# A nanobody against Pseudomonas ChpC

The starting design is a nanobody that rests all three binding loops (CDRs) on the chemosensory pili system protein ChpC.

Target: MSQAPVAGSTAKAISSLLLPLSDRALLLPSVALAELINLCPVEPCPGAPEWYLGDIGWRELRLPLLSFETLSSGVVAAEPAAGARIAVINAIGGRPHLRFFALLVQGIPRPHKLDASLAPAGAPLAALELESAIVEGMVVRIPDLIAVEQRLADIGRI

Starting nanobody: QVQLVETGGGLVQAGGSLRLSCAASGNTFLILIMGWFRQAPGKQRELVAAIRLSGRTNYADSVKGRFTISRDNTKGSVYLQMNSLKPEDTAVYYCAAVVFGYAPSGRVYWGRGTQVTVSS

The predicted pose of the binder on its target:
Amino acid sequence: MSQAPVAGSTAKAISSLLLPLSDRALLLPSVALAELINLCPVEPCPGAPEWYLGDIGWRELRLPLLSFETLSSGVVAAEPAAGARIAVINAIGGRPHLRFFALLVQGIPRPHKLDASLAPAGAPLAALELESAIVEGMVVRIPDLIAVEQRLADIGRI
Amino acid sequence: QVQLVETGGGLVQAGGSLRLSCAASGNTFLILIMGWFRQAPGKQRELVAAIRLSGRTNYADSVKGRFTISRDNTKGSVYLQMNSLKPEDTAVYYCAAVVFGYAPSGRVYWGRGTQVTVSS
Repeated sequence: MSQAPVAGSTAKAISSLLLPLSDRALLLPSVALAELINLCPVEPCPGAPEWYLGDIGWRELRLPLLSFETLSSGVVAAEPAAGARIAVINAIGGRPHLRFFALLVQGIPRPHKLDASLAPAGAPLAALELESAIVEGMVVRIPDLIAVEQRLADIGRI
Repeated sequence: QVQLVETGGGLVQAGGSLRLSCAASGNTFLILIMGWFRQAPGKQRELVAAIRLSGRTNYADSVKGRFTISRDNTKGSVYLQMNSLKPEDTAVYYCAAVVFGYAPSGRVYWGRGTQVTVSS
């Protein structure tokens, strides 16, 4: 059995995070975030797609840093806002050479407890978005992290 | 955290109908997309129909107008009504669910499949 019988909302809820981007908010499970770090030097990767912002160092690893907005919608990556951070994401695709990747976020992620009251927003979806939802009156986007990882894998030959 | 069980497969004559059901158990509120795939002998598994939490649907061109996908979000169930069946629809049909959450081999859960055979 889990820590308690399924009788309360805790057993039917999941800890999640709202990641602020320049033009949307992403909804991720909290376990997807390995660490939130301050902006750090980004090593450019000439010839990489515009959504690939470059490489960063983290815990003796070199990680790809990307703009989800650019990858998803082709928009020009926004300048980091004053509160911008780098979100290090646990990869879930099972690739031994891609255990983590990083997203540029425009502020500190906000926690949200996700439960059965989750309502779909019905908004048109951009590339690499699984669903839109309404969270506290805002439209948020649930990203397809496996597809993001595939895009990173495709360019790892560059 | 999600397990899928398909029912409703079988043998049917061309022009006939079948209704497939897939019941999900576990944290069904995490299911964002449910769908059906099929695999005929010697062919790759292909998408047949999918339905999102919002109710938005997608169909393969080969089944449009003949198949209807529907979903009961409260029960975590998805259904595929298959009408005007053709021998070309013969395949193993698999239920699939895309969930919000974190899983090592991906966020897609698969059922074991149910055989649909359409005789001429």

In CDR1, Phe29 lies against target Lys12 and Ala13, and Leu32 against target Leu130. CDR2 hydrogen-bonds to target Leu130 and Glu131. In CDR3, Phe100 sits among hydrophobic target residues, while Arg107 forms a salt bridge with target Asp144.

All structures and binding effects here are computed, not measured. Numbering is sequential along each chain, substitutions are always in the nanobody, and the baseline is the best design so far.

## Step 1

Q: Is Leu53→Trp tolerated without loss of predicted affinity?

A: Yes, and predicted affinity even improves. In CDR2, leucine packs only on target Pro120. Tryptophan also covers target Leu118, Ala119, Glu131 and Ala133, keeping its backbone hydrogen bond to Glu131 as the pose shifts. The broad ring probably buries more of this largely nonpolar patch. Trp53 joins the baseline.

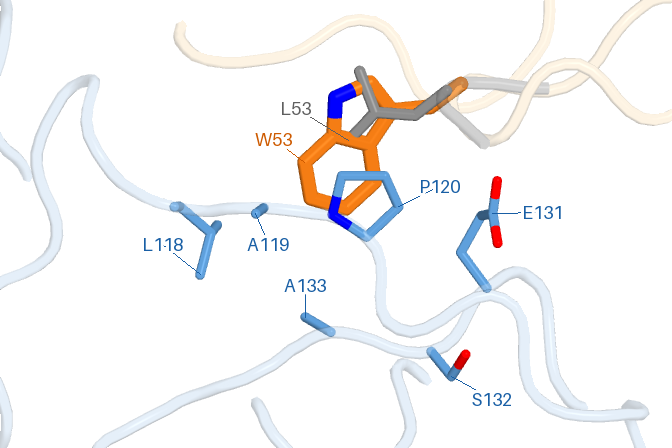
Leu53→Trp near target Leu118, Pro120 and Glu131, with the old side chain gray, the new one orange and target residues blue. Only one of the repeated predictions is pictured each time, with dashes for its possible hydrogen bonds; some don't hold up in repeat predictions, and the text doesn't count them.

## Step 2

Q: Quick check on Arg52→Tyr/Trp53→Leu/Tyr102→Leu: gain, loss or wash?

A: A large predicted loss, with no reliable pose. In the baseline, Arg52 packs on target Leu125 and Glu131, Trp53 covers its patch, and Tyr102 meets target Ile14. The new contacts are unknown, so no single substitution can be blamed.

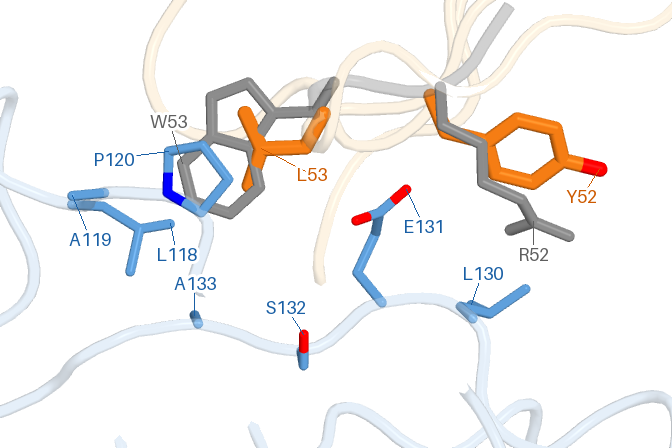
Trp53→Leu and Arg52→Tyr near target Pro120, Leu130 and Glu131.

## Step 3

Q: How does Asn27→Ile/Ser54→His/Tyr102→Ile stack up against the baseline on binding?

A: Far behind it, as modelled. Ile27 only grazes target Pro5, where asparagine had no steady partner. His54 packs on target Pro120 but lacks serine's hydrogen bonds to target Glu131, and position 102 leaves target Ile14. Either loss could contribute.

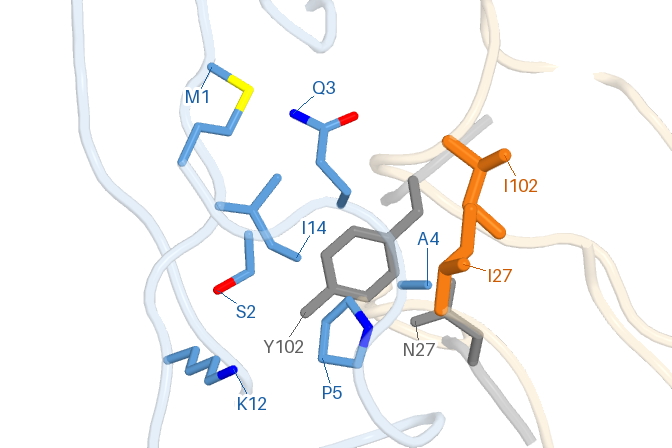
Asn27→Ile and Tyr102→Ile near target Pro5, Lys12 and Ile14.

## Step 4

Q: Does predicted affinity survive Val98→Ile/Gly106→Ile?

A: Yes, and it improves. Both CDR3 positions previously just brushed the target. Now Ile98 packs on target Leu130 and Ile106 on target Leu145, while Ser105 settles against target Pro29 and Ala32. The added hydrocarbon plausibly fills gaps beside the leucines. Both substitutions enter the baseline, sharing the credit.

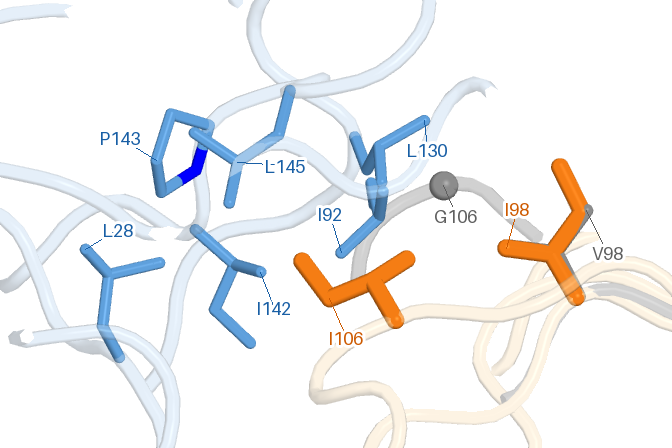
Gly106→Ile and Val98→Ile near target Leu130 and Leu145, with the old binder laid onto the new pose.

## Step 5

Q: Gain, loss or wash for Trp53→Leu/Ile106→Gly?

A: A large predicted loss. Leu53 no longer reaches target Ala119 or Ala133, Gly106 gives up target Leu145, and the pose shifts. Shrinking both side chains probably leaves nonpolar surface uncovered.

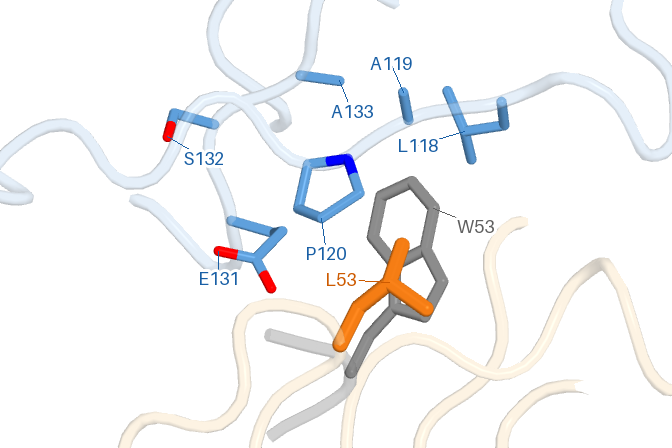
Trp53→Leu near target Leu118, Ala119, Pro120 and Ala133.

## Step 6

Q: How does Trp53→Leu alone compare with the baseline?

A: Far behind in predicted binding. Leucine keeps the backbone hydrogen bond to target Glu131 but none of tryptophan's packing, and Phe29 loses target Ala13, Ile14 and Leu114. This isolates position 53 and suggests that its ring also helps seat CDR1.

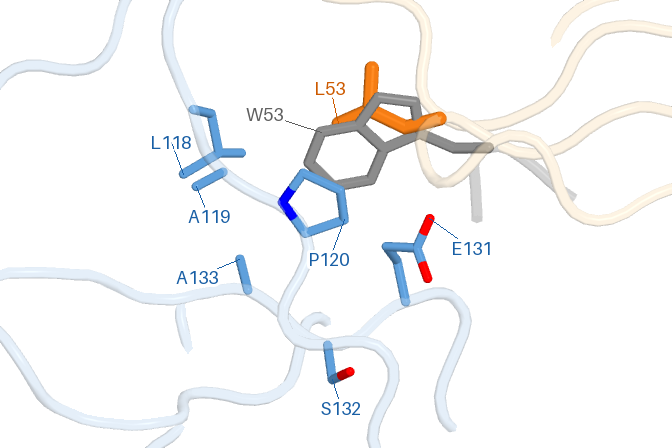
Trp53→Leu near target Leu118, Pro120 and Glu131.

## Step 7

Q: Is Phe100→Met/Ile106→Thr tolerated?

A: No, predicted affinity falls sharply. Met100 retains target Ile14, Pro29 and Ile142 but loses target Leu27, Leu28 and Leu114. Thr106 loses its packing on target Leu145. A flexible chain may fill the pocket less well than a ring, and a small polar residue may suit leucine poorly.

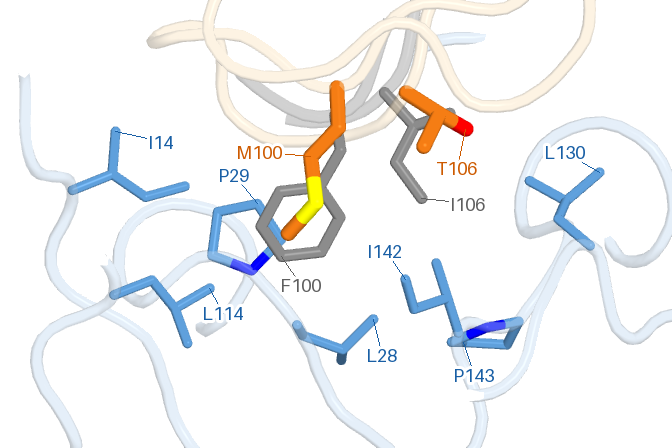
Phe100→Met and Ile106→Thr near target Ile14, Leu28, Leu114 and Ile142.

## Step 8

Q: Is Ser54→Thr/Phe100→Tyr a gain, a loss or a wash?

A: A large predicted loss. Tyr100 keeps phenylalanine's packing and adds hydrogen bonds to target Ser16 and the target Leu28 backbone. Thr54 stays on target Pro120 but stops hydrogen-bonding to target Glu131. That loss, or the cost of burying tyrosine's hydroxyl, may outweigh the new bonds.

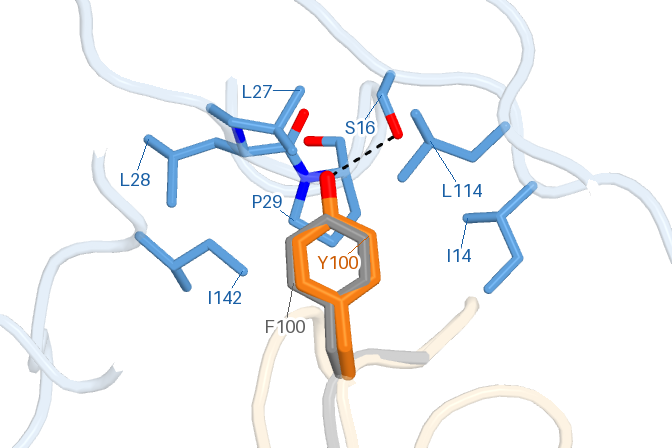
Phe100→Tyr near target Ser16, Leu27, Leu28 and Ile142.

## Step 9

Q: Where does Arg56→His/Gly101→Val/Ser105→Leu stand against the baseline?

A: Far behind, by prediction. His56 drops arginine's light touch on the target loop around Pro124, and Val101, like glycine, makes only glancing contact. Leu105 adds target Leu145 to serine's partners, but Phe100 loses target Leu27 and Leu28. Extra bulk in CDR3 may unseat that ring.

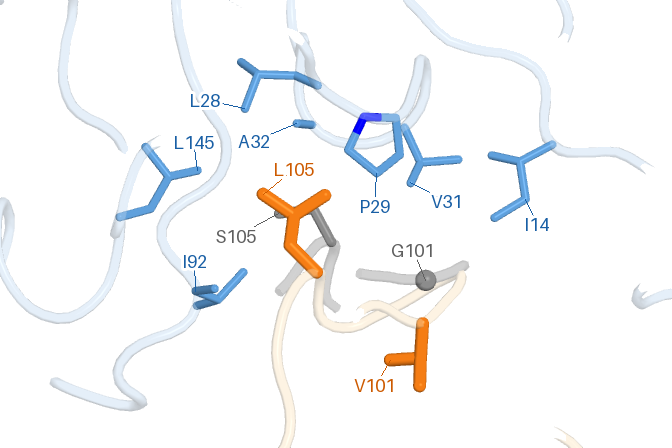
Ser105→Leu and Gly101→Val near target Pro29, Ala32 and Leu145.

## Step 10

Q: Does predicted affinity hold up under Pro104→Ile/Ser105→Ala/Arg107→Ala?

A: Yes, it even rises, although the contacts don't show why. Position 104 still packs on target Ile92, and 105 on target Pro29 and Ala32. Arg107 has already lost its starting salt bridge, and alanine has no steady partner either. Shedding serine's hydroxyl may suit the nonpolar surroundings. All three substitutions join the baseline.

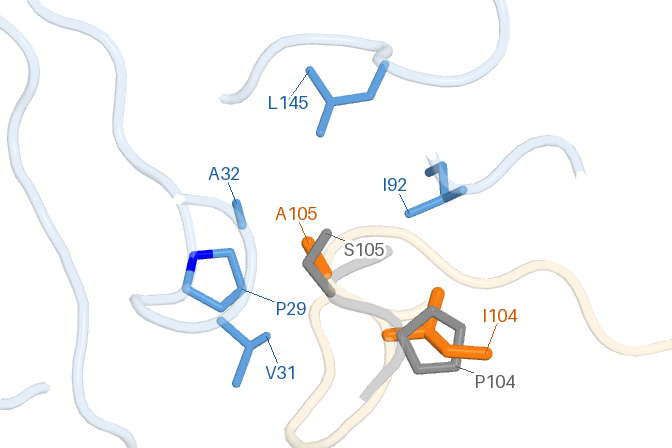
Ser105→Ala and Pro104→Ile near target Pro29, Ala32 and Ile92.

## Step 11

Q: Quick check on Ser54→Gly/Ala105→Ser/Ile106→Asn: gain, loss or wash?

A: A large predicted loss. The pose shifts, and neither position 54 nor Trp53 still hydrogen-bonds to target Glu131. Ser105 loses target Pro29 and Ala32, and Asn106 loses target Leu130 and Leu145. Polar side chains probably match this hydrophobic surface poorly, though Gly54 may share the blame.

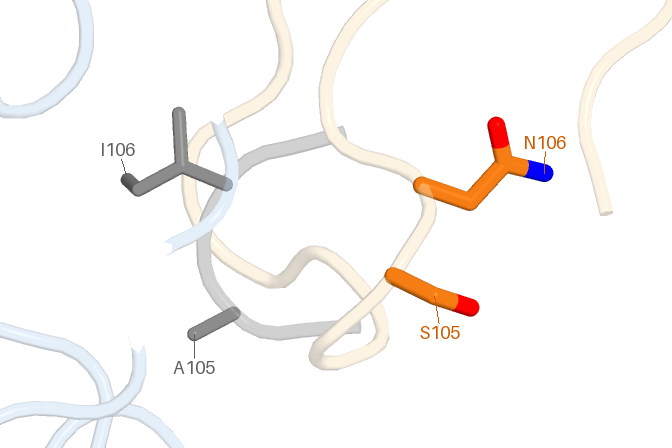
Ala105→Ser and Ile106→Asn, with the old binder laid onto the new pose and no target residue close enough to draw.

## Step 12

Q: How does Ala105→Trp stack up against the baseline?

A: Far behind in predicted binding. Tryptophan keeps target Pro29, leaves target Ala32 and reaches target Leu28, Ile142, Pro143 and Leu145. However, the pose shifts, Phe29 loses target Lys12 and Ala13, and Phe100 loses target Leu27. The ring seems to make room for itself at the expense of other anchors.

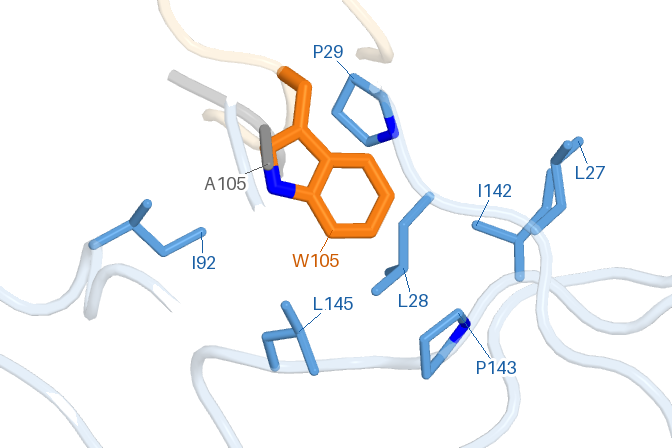
Ala105→Trp near target Leu28, Pro29, Ile142 and Leu145.

## Step 13

Q: Is Leu32→Tyr/Val108→Glu tolerated?

A: No, predicted affinity drops steeply, and the placement becomes uncertain. Leu32 fits against target Leu130, Glu131 and Ile142, where tyrosine may be too large. Val108 only skims target Ile146, and glutamate could put a charge near target Asp144. Both explanations are tentative.

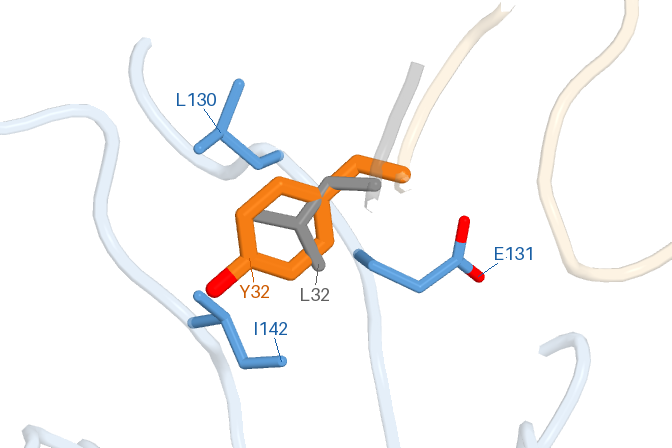
Leu32→Tyr near target Leu130, Glu131 and Ile142.

## Step 14

Q: Gain, loss or wash for Trp53→Asp/Ser54→Tyr?

A: A large predicted loss, without a trustworthy pose. Aspartate replaces the ring on target Pro120 with a negative charge that target Glu131 might repel. Tyrosine may also be too bulky to reproduce serine's hydrogen bonds to that glutamate.

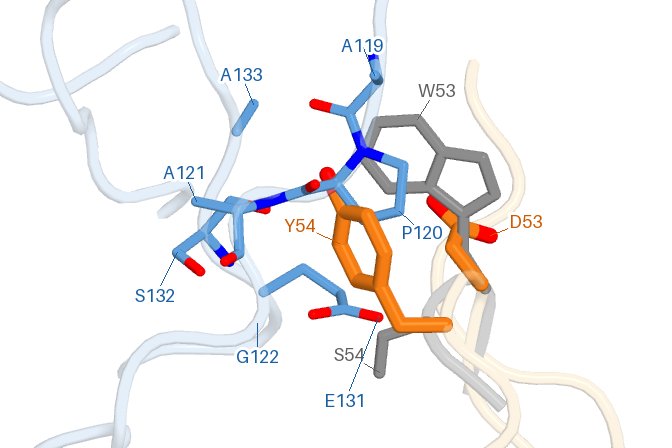
Trp53→Asp and Ser54→Tyr near target Pro120 and Glu131, with the variant laid onto the earlier design's pose.

## Step 15

Q: How does Phe29→Met/Gly101→Tyr/Ala103→Met compare with the baseline?

A: Far behind, as modelled. Phe29 spans target Lys12, Ala13, Ile14, Leu114, Asp115 and Leu118, whereas methionine merely brushes Ile14. Tyr101 and Met103 stay as loosely engaged as the residues they replace. Losing the ring plausibly matters, but it is not tested alone.

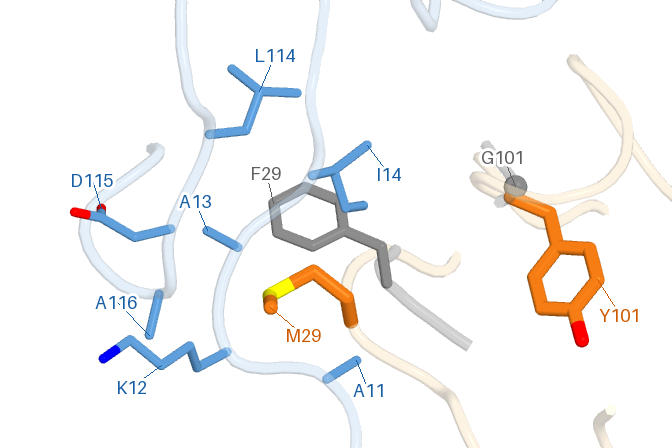
Phe29→Met and Gly101→Tyr near target Lys12, Ile14 and Leu114.

## Step 16

Q: Is Gly101→Ile tolerated without loss of predicted affinity?

A: No, much of it is lost. Glycine lightly touches target Ile14, Pro29 and Val31, while isoleucine grazes only Pro29, and Phe29 loses target Lys12 and Ala13. Valine and tyrosine here also appear in losing variants, so CDR3 may need glycine's small size or backbone freedom.

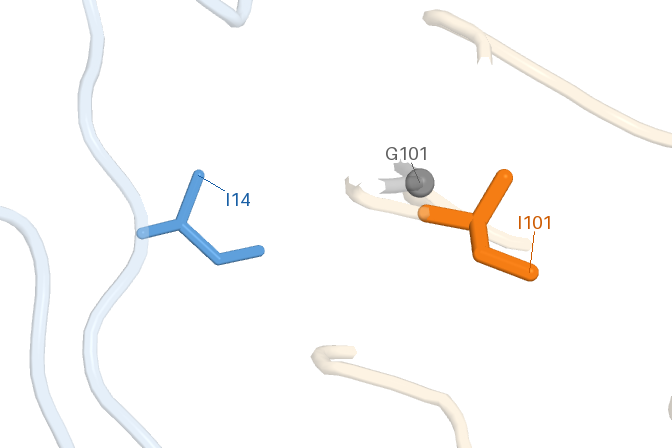
Gly101→Ile near target Ile14.

## The final design

The best design comes from step 10 and carries Leu53→Trp/Val98→Ile/Pro104→Ile/Ser105→Ala/Gly106→Ile/Arg107→Ala. It is predicted to bind far better than the start, with a confidently modelled interface.

Final nanobody: QVQLVETGGGLVQAGGSLRLSCAASGNTFLILIMGWFRQAPGKQRELVAAIRWSGRTNYADSVKGRFTISRDNTKGSVYLQMNSLKPEDTAVYYCAAIVFGYAIAIAVYWGRGTQVTVSS

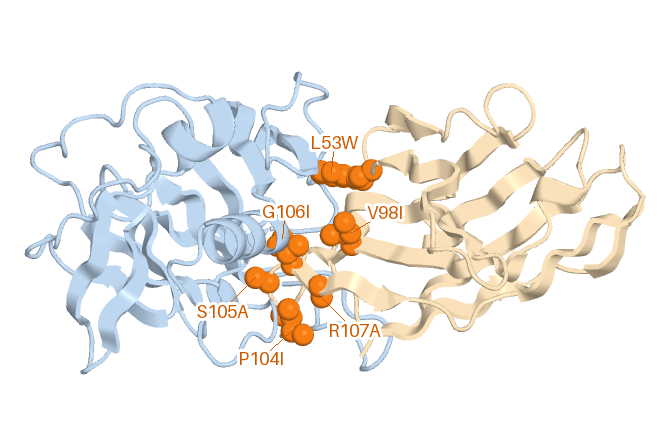
The whole final complex, with the target pale blue, the binder pale orange and side chains that differ from the start as orange spheres.

## What ChpC wants from a binder

The predictions favor aromatic anchors: Trp53 on the patch around target Pro120, Phe29 across target Lys12 to Ile14, and Phe100 in the pocket lined by target Leu27, Leu28 and Ile142. Of these, only Trp53 is tested alone.

They also favor aliphatic side chains, with Leu32, Ile98 and Ile106 around target Leu130 and Ile104 on target Ile92. Arg52 and Ser54 supply hydrogen bonds to the target Leu130 backbone and target Glu131, respectively, and Tyr102 bonds to the target Ala13 backbone. The starting salt bridge from Arg107 appears dispensable.

Small residues are favored at 101 and 105, where isoleucine and tryptophan, respectively, each sharply weaken predicted binding. Avoid bulk there, and avoid shrinking Trp53. On weaker evidence from combined substitutions, also avoid replacing Ser54 or making 106 polar. New contacts seem to help only when the existing anchors stay seated.